Client: The target is the glutathione-dependent formaldehyde-activating protein, GFA: MKTIHKGACLCGEIRFTVATPLGAGDVCHCVQCRKWTGHQFANTEVPRAALSIEGEQHLKWFHSSNKVRRGFCNHCGSSLFFDPIDTVKHQWIGIALGAFESPTHTKINLHIFTAEKGDYYEITDGAKQNDY

The starting nanobody, numbered sequentially along its chain, is: QVQLVESGGGLVQAGDSLRLSCAASGLTEGIYLMGWFRQAPGREREFVASIHWIRGITYGTDSVKGRFAISRDNAKNTMYLQMNSLKPEDTAVYYCAADIYDGSSIDDDYWGQGTQVTVSS

Predicted complex (target, then binder):
């Protein structure tokens, strides 16, 4: 039996499915993620083989470094994917948790880069925090 | 500084098993993934297996699937590669690698010195 999770960008032009249960989410508080999304970036990583995307012609990539690209919708701007470029060793891709349809059946259990956290909020969910 | 040290290589016979270890030290955080690569003389370095550090999910290349198993011990900051049913074609220097997840980029410049595995017929 295969679990299917679905998601989309805000305007619906990009749609995706994930054919596996979702693992626990983490939240990145680094400056790049905060600038990219407008706040902390809550994501889960899924096997690349489990991800199918429709509407890829609307998917645009910003290479935030020579090793990572960030995928977003060219129409509505939704931030969707955190994608390491070396796909041989990175068999997983990060997906914005907010882009999934409910129910996800997962929870955030980790915060990373809390040393770069914005000063305008607190982390109160009790999940583990790593400074970097 | 993150440092990676491999151990467990050696000379074995075809069909034998061997277990490699990679001990990480200097970890402050930000390990995204660890993995094993290998390089035979005169050939390009090739990917063997990787493990997502936080989630523990693993992937191995087709040539070793079902024979090699990657694992980790979070308490010891150590990754392992269990190599079963070894073939002469597995002869190579095996390298441990780590990608540091820092949210701004992935820094993949951390490599071990390598450990030799030789499988004789």
């Amino acid at each position: 039996m295969k679990t299917i999770h679905k998601g989309a960008c805000l305007c619906g032009e990009i749609r995706f499915t994930v054919a596996t249960p979702l693992g626990a989410g983490d939240v990145c508080h680094c400056v790049q993620c905060r600038k990219w999304t407008g706040h902390q970036f809550a994501n889960t990583e899924v096997p690349r083989a489990a991800l199918s995307i429709e509407g890829e012609q609307h998917l645009k990539w910003f290479h935030s470094s020579n090793k990572v690209r960030r995928g977003f919708c060219n129409h509505c701007g939704s931030s969707l994917f955190f994608d390491p470029i070396d796909t041989v060793k990175h068999q997983w891709i990060g997906i914005a948790l907010g882009a999934f349809e409910s129910p996800t059946h997962t929870k955030i259990n980790l915060h990373i880069f809390t040393a770069e956290k914005g000063d305008y909020y607190e982390i109160t969910d009790g999940a583990k925090q790593n400074d970097y | 500084q993150v440092q990676l040290v491999e151990s467990g290589g050696g000379l074995v016979q075809a069909g034998d098993s061997l277990r490699l270890s990679c001990a990480a030290s200097g970890l402050t955080e930000g390990i995204y993934l660890m993995g094993w690569f290998r390089q035979a003389p005169g050939r390009e370095r090739e990917f063997v297996a990787s493990i997502h550090w936080i989630r523990g999910i693993t992937y191995g290349t087709d040539s070793v699937k079902g024979r090699f198993a990657i694992s980790r011990d979070n308490a010891k900051n150590t990754m392992y590669l269990q190599m079963n049913s070894l073939k002469p074609e597995d002869t190579a220097v095996y390298y441990c690698a780590a990608d540091i997840y820092d949210g701004s980029s992935i820094d993949d410049d951390y490599w071990g010195q390598g450990t030799q595995v030789t499988v004789s017929s």

Consultant: Every structure and outcome here comes from computed predictions, with no affinity measured.

Client: Give me a call on Y59R: keep, cut, or indifferent?

Consultant: Cut; predicted binding worsens. Y59, in the binder's CDR2, rests against target Q91. With arginine there is no reliable pose, so I can only infer that the aromatic ring suits this surface better than a flexible, charged chain.

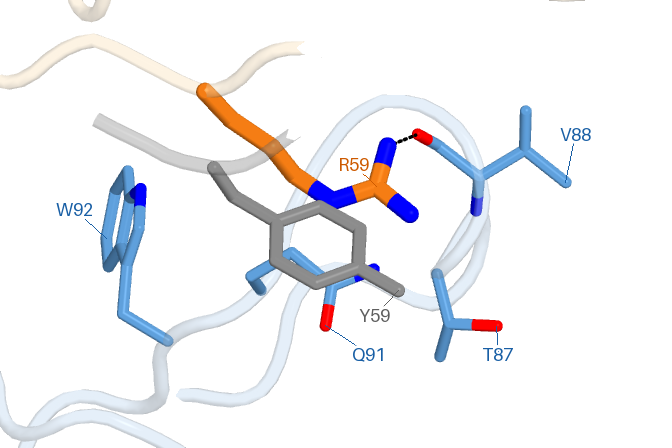
Y59R near target T87, V88, Q91 and W92, with the old side chain gray, the new one orange and target residues blue. In every panel, a dashed line is a polar contact in that particular model; the description keeps to bonds found in a majority of the models.

Client: Does the H52N variant show enhanced predicted affinity over the working design?

Consultant: No, comparable. Both side chains at this CDR2 position hydrogen-bond to target E45 and lie against W92. An amide apparently does the same job as the ring. H52 stays.

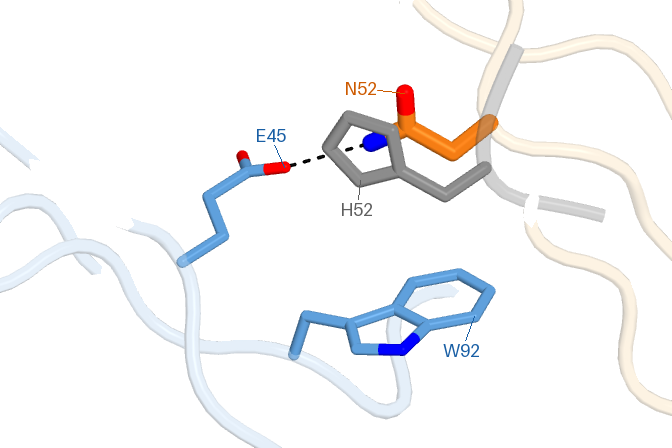
H52N with target E45 and W92.

Client: Does D102N make the modelled association less stable?

Consultant: Yes, less stable, so it is dropped. D102 in CDR3 has no consistent target contact, and the variant cannot be placed with confidence. The contacts don't explain this loss.

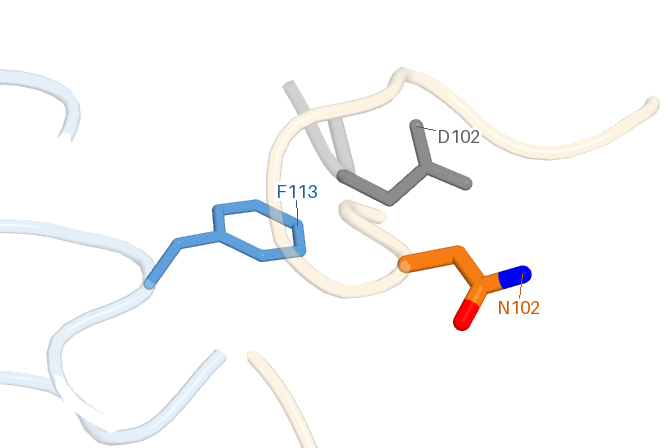
D102N near target F113, with the variant laid onto the earlier pose.

Client: What's the predicted binding outcome of L33Y?

Consultant: A reduction, so leucine stays. L33 in CDR1 nestles against target K89, H90 and W92. The tyrosine variant has no dependable pose; its larger ring may fit that space poorly.

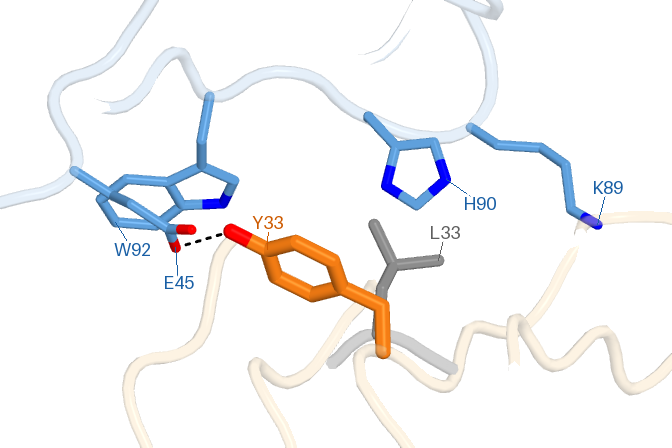
L33Y with target E45, K89, H90 and W92.

Client: Keep, cut, or indifferent on S104G?

Consultant: Keep; predicted binding improves. S104 in CDR3 touches target Q32, whereas glycine makes a backbone hydrogen bond to target R70. Binder Y32 also gains contact with F82, and binder R55 with T44 and E45. Losing the side chain may let the loop settle closer. This becomes the working design.

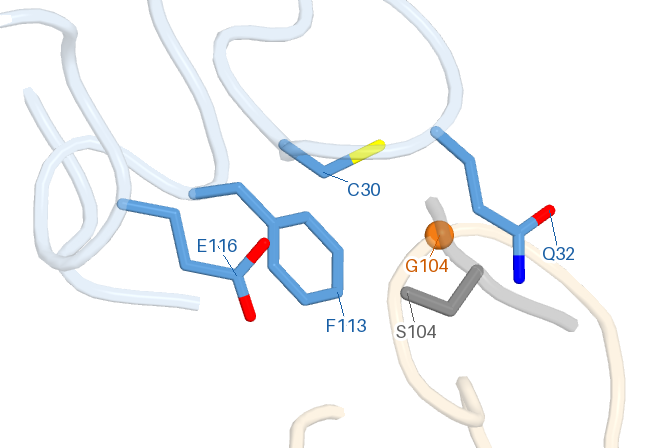
S104G with target C30, Q32, F113 and E116.

Client: Is affinity predicted to be enhanced with D99W?

Consultant: No, greatly diminished, and we discard it. D99 in CDR3 forms a salt bridge with target K89 and a hydrogen bond to H90. Tryptophan yields no trustworthy pose, and is probably too bulky for this polar site.

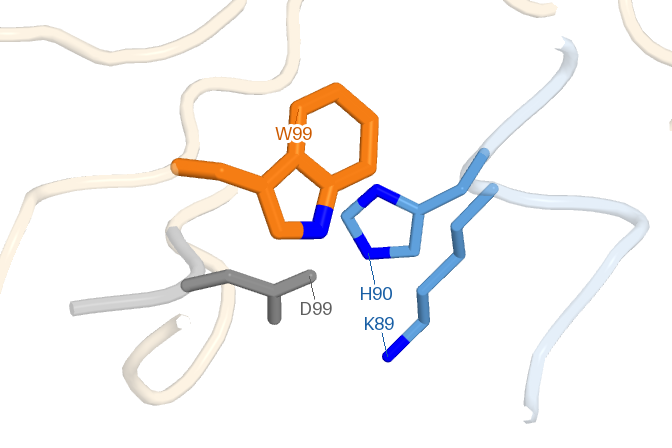
D99W with target K89 and H90.

Client: Does G30D destabilize the modelled complex?

Consultant: Yes, so G30 stays. This CDR1 glycine only grazes target Y132. Aspartate lies against Y132 and hydrogen-bonds to target N130, but binder Y32, L33 and R55 lose contacts with F82, K89 and T44, respectively. The local gain seems to cost fit elsewhere.

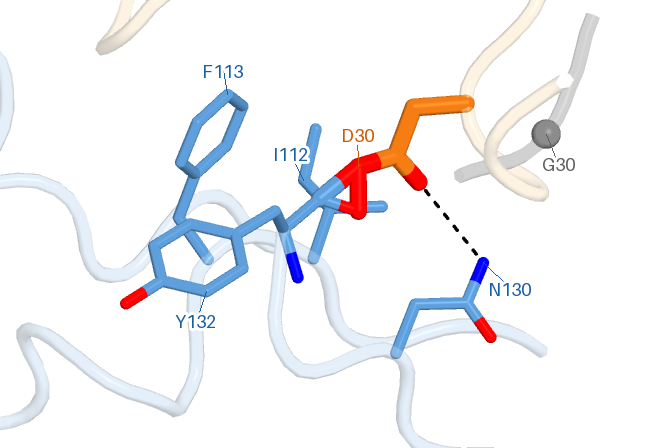
G30D with target I112, F113, N130 and Y132, the old binder laid onto the new pose.

Client: What does D99H do to predicted binding?

Consultant: It brings a large reduction, and is rejected. Aspartate's links to target K89 and H90 give way to an uncertain pose. Histidine can hydrogen-bond, so polarity alone seems insufficient; as with tryptophan, a ring may be the wrong shape.

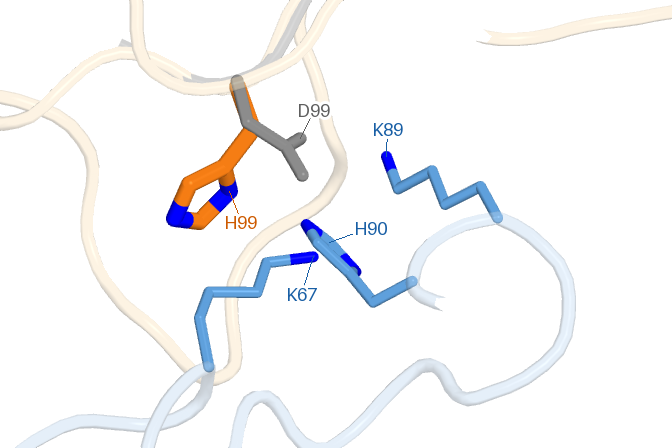
D99H with target K67, K89 and H90, the variant laid onto the earlier pose.

Client: What's your call on I57L?

Consultant: Keep; predicted binding improves greatly. I57 in CDR2 only brushes target W92, while leucine packs against it. Moving the branch farther from the backbone plausibly brings nonpolar surface within reach of the indole. Binder R55 also gains a hydrogen bond to target N109, and the backbone of binder I106 gains one to S65, although binder L33 loses contact with W92. L57 joins the working design.

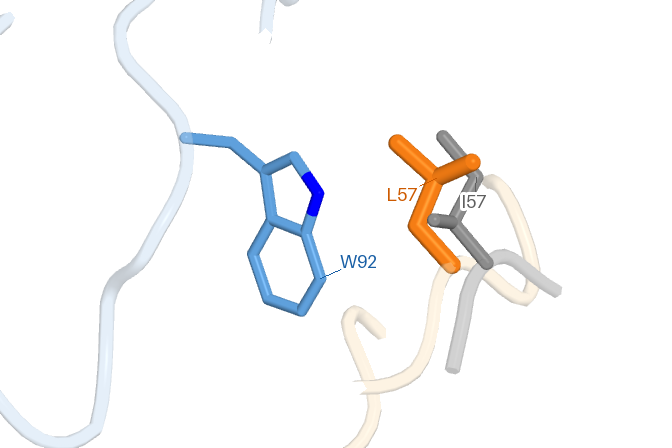
I57L with target W92.

Client: Does D99N show enhanced affinity in the predictions?

Consultant: Yes, enhanced, and it carries forward. Asparagine gives up the salt bridge to target K89, but keeps the hydrogen bond to H90 and now packs against that residue too. Binder Y101 also reaches target I112. Taken with the two ring substitutions, this suggests that position 99 needs compact hydrogen bonding more than it needs charge.

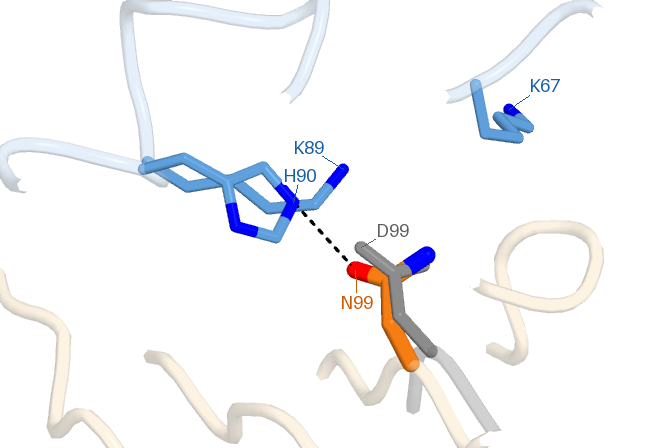
D99N with target K67, K89 and H90.

Client: Is the association expected to be less stable with L33Q?

Consultant: Yes, much less stable, so it goes. Leucine contacts target K89 and H90; glutamine contacts H90 and W92 instead. Despite some new contacts elsewhere, binder N99 loses its hydrogen bond to H90 and binder Y101 leaves I112. A polar amide seems a poor substitute for leucine against the hydrocarbon stretch of K89.

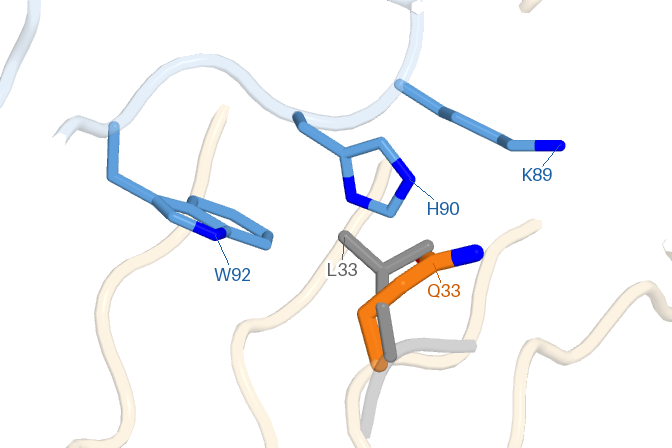
L33Q with target K89, H90 and W92.

Client: What's the predicted outcome of R55L?

Consultant: A reduction; arginine stays. R55 in CDR2 hydrogen-bonds to target N109 and the backbone of A24. Leucine merely touches target E45, and neighboring binder I54 loses contact with I112. The position probably benefits from arginine's reach and hydrogen-bond donors.

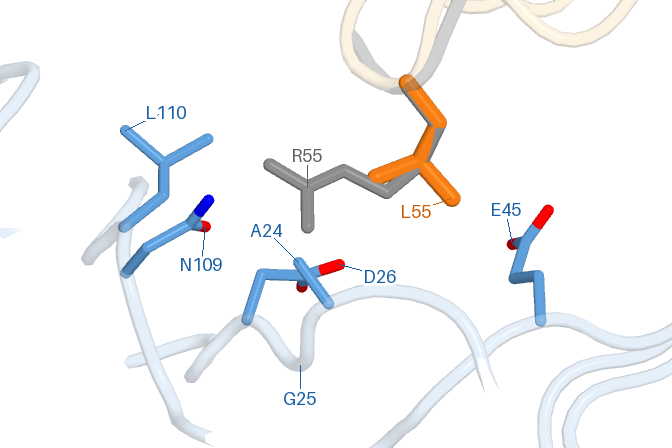
R55L with target A24, G25, D26, E45, N109 and L110.

Client: Give me a call on Y32F.

Consultant: Cut; predicted binding worsens sharply. Either ring at this CDR1 position packs against target F82, P84 and H90. Elsewhere, binder S50 loses packing with K89, and binder R55 trades N109 for N43, T44 and E45. The tyrosine hydroxyl bonds to E45 in the starting design, but not in the working design, so the local contacts don't explain a loss this large.

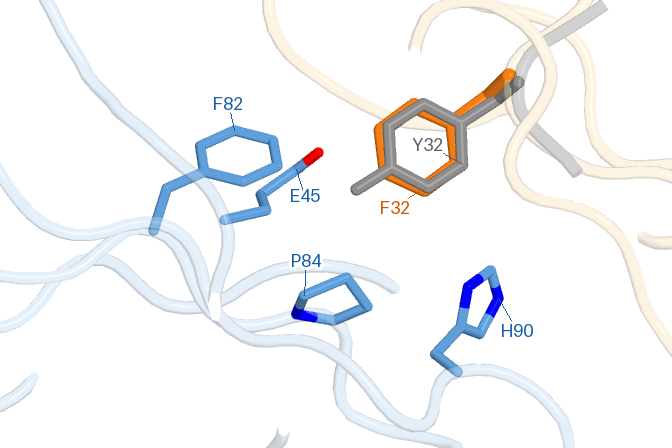
Y32F with target E45, F82, P84 and H90.

Client: Does S105D enhance predicted affinity?

Consultant: Yes, and it enters the working design. S105 in CDR3 hydrogen-bonds to target S65. Aspartate bonds to both S64 and S65 and touches V68; its two oxygens seem well suited to the adjacent serines. Binder R55 and L57 also gain contact with target E45.

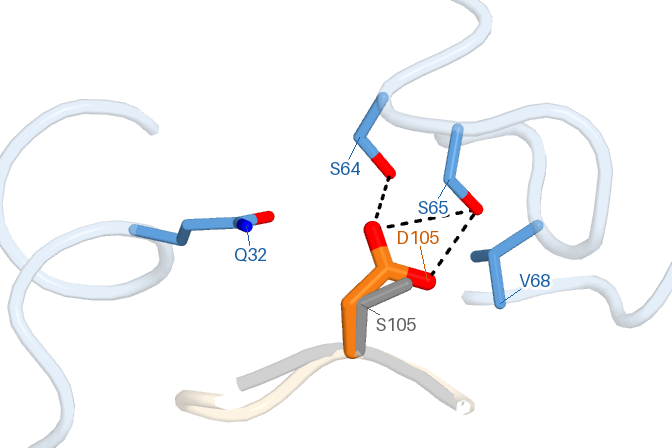
S105D with target Q32, S64, S65 and V68.

Client: Does G104Y make the modelled association less stable?

Consultant: Yes, far less stable, so glycine remains. G104 only skims target C30, R70, F82 and F113. Tyrosine presses against C28, C33, F82 and I112, with a backbone hydrogen bond to R70. But binder R55, L57 and N99 lose packing with A24, E45 and H90, respectively. Since glycine also beats serine, I infer that bulk here disturbs how the other parts sit.

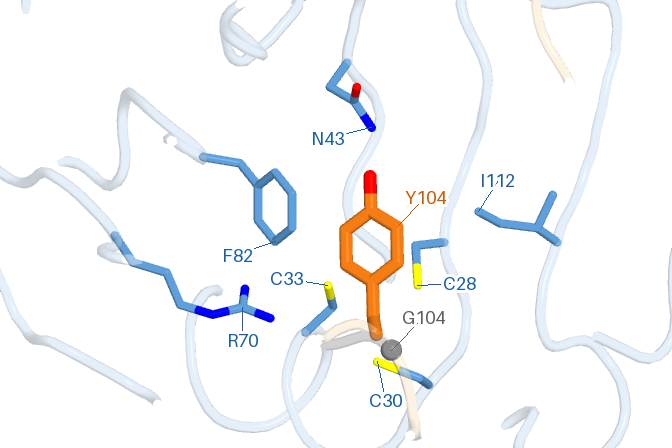
G104Y with target C28, C30, C33, N43, R70, F82 and I112.

Client: What's the expected binding outcome of S50L?

Consultant: A large reduction, so it is dropped. S50 in CDR2 touches target K89 and hydrogen-bonds to its backbone. Leucine keeps the touch but cannot make the bond. Binder F47 also loses K89, and binder R55 shifts from A24 and N109 toward D26 and N43. A small hydroxyl side chain appears to help seat K89.

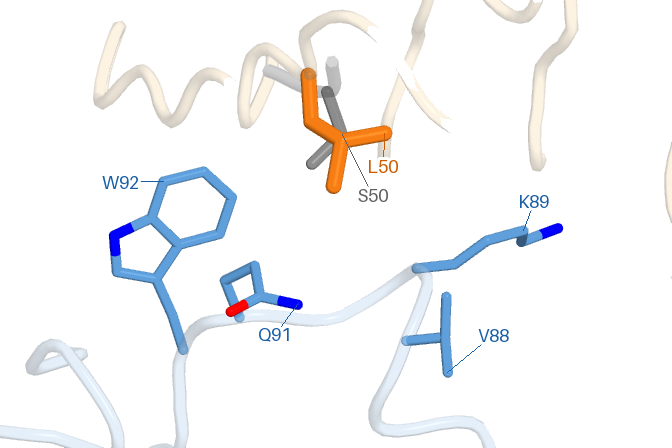
S50L with target V88, K89, Q91 and W92.

Client: Keep, cut, or indifferent on L33Y in the current working design?

Consultant: Cut; predicted binding worsens greatly. Tyrosine contacts target K89 and H90 just as leucine does, but binder F47 and S50 lose their hold on K89, including the backbone hydrogen bond. The ring probably crowds the lysine out of position, which would also fit the earlier L33Y result.

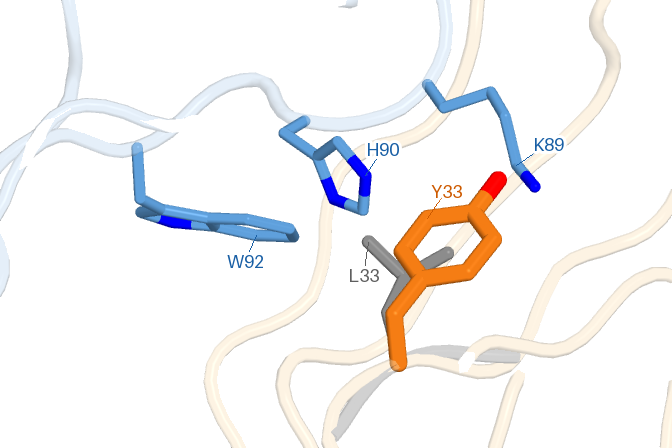
L33Y with target K89, H90 and W92.

Client: Does I51V show enhanced predicted affinity?

Consultant: No, comparable. Both residues at this CDR2 position make only glancing contact with target W92, so the missing carbon seems to matter little. I51 stays.

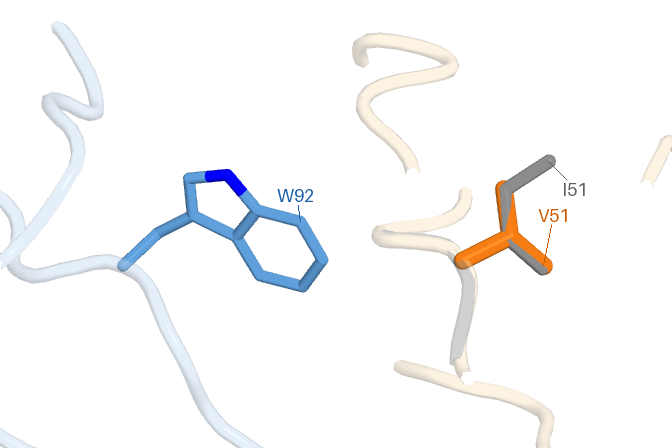
I51V with target W92.

Client: Which design comes out best overall?

Consultant: The one carrying S104G, I57L, D99N and S105D. It has a confidently modelled interface and is predicted to bind far better than the start. Its sequence is: QVQLVESGGGLVQAGDSLRLSCAASGLTEGIYLMGWFRQAPGREREFVASIHWIRGLTYGTDSVKGRFAISRDNAKNTMYLQMNSLKPEDTAVYYCAANIYDGGDIDDDYWGQGTQVTVSS

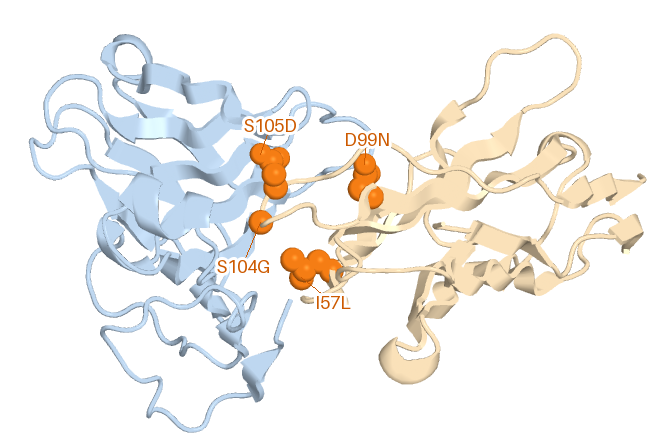
The whole final complex, with the target pale blue, the binder pale orange and side chains that differ from the start as orange spheres.

Client: What does this target want from a binder?

Consultant: The predictions favor a close fit around target K89, H90 and W92. In the best design, binder L33, F37, F47 and S50 surround K89, with S50 bonding to its backbone, while N99 hydrogen-bonds to both K89 and H90. That calls for a medium aliphatic side chain at 33, a small hydroxyl at 50 and a compact amide at 99. Target W92 suits leucine at 57, with tyrosine alongside at 59 and histidine or asparagine at 52.

Around that center, the predictions favor tyrosine at binder position 32 against target F82, P84 and H90, arginine at 55 reaching A24 and N109, glycine at 104, and aspartate at 105 facing S64 and S65. Binder G30 and D102 are best left alone.

They disfavor rings at 33, 99 and 104, glutamine at 33, arginine at 59, phenylalanine at 32, and leucine in place of the hydrogen-bonding residues at 50 and 55. Above all, avoid adding contacts in one spot at the expense of the fit elsewhere.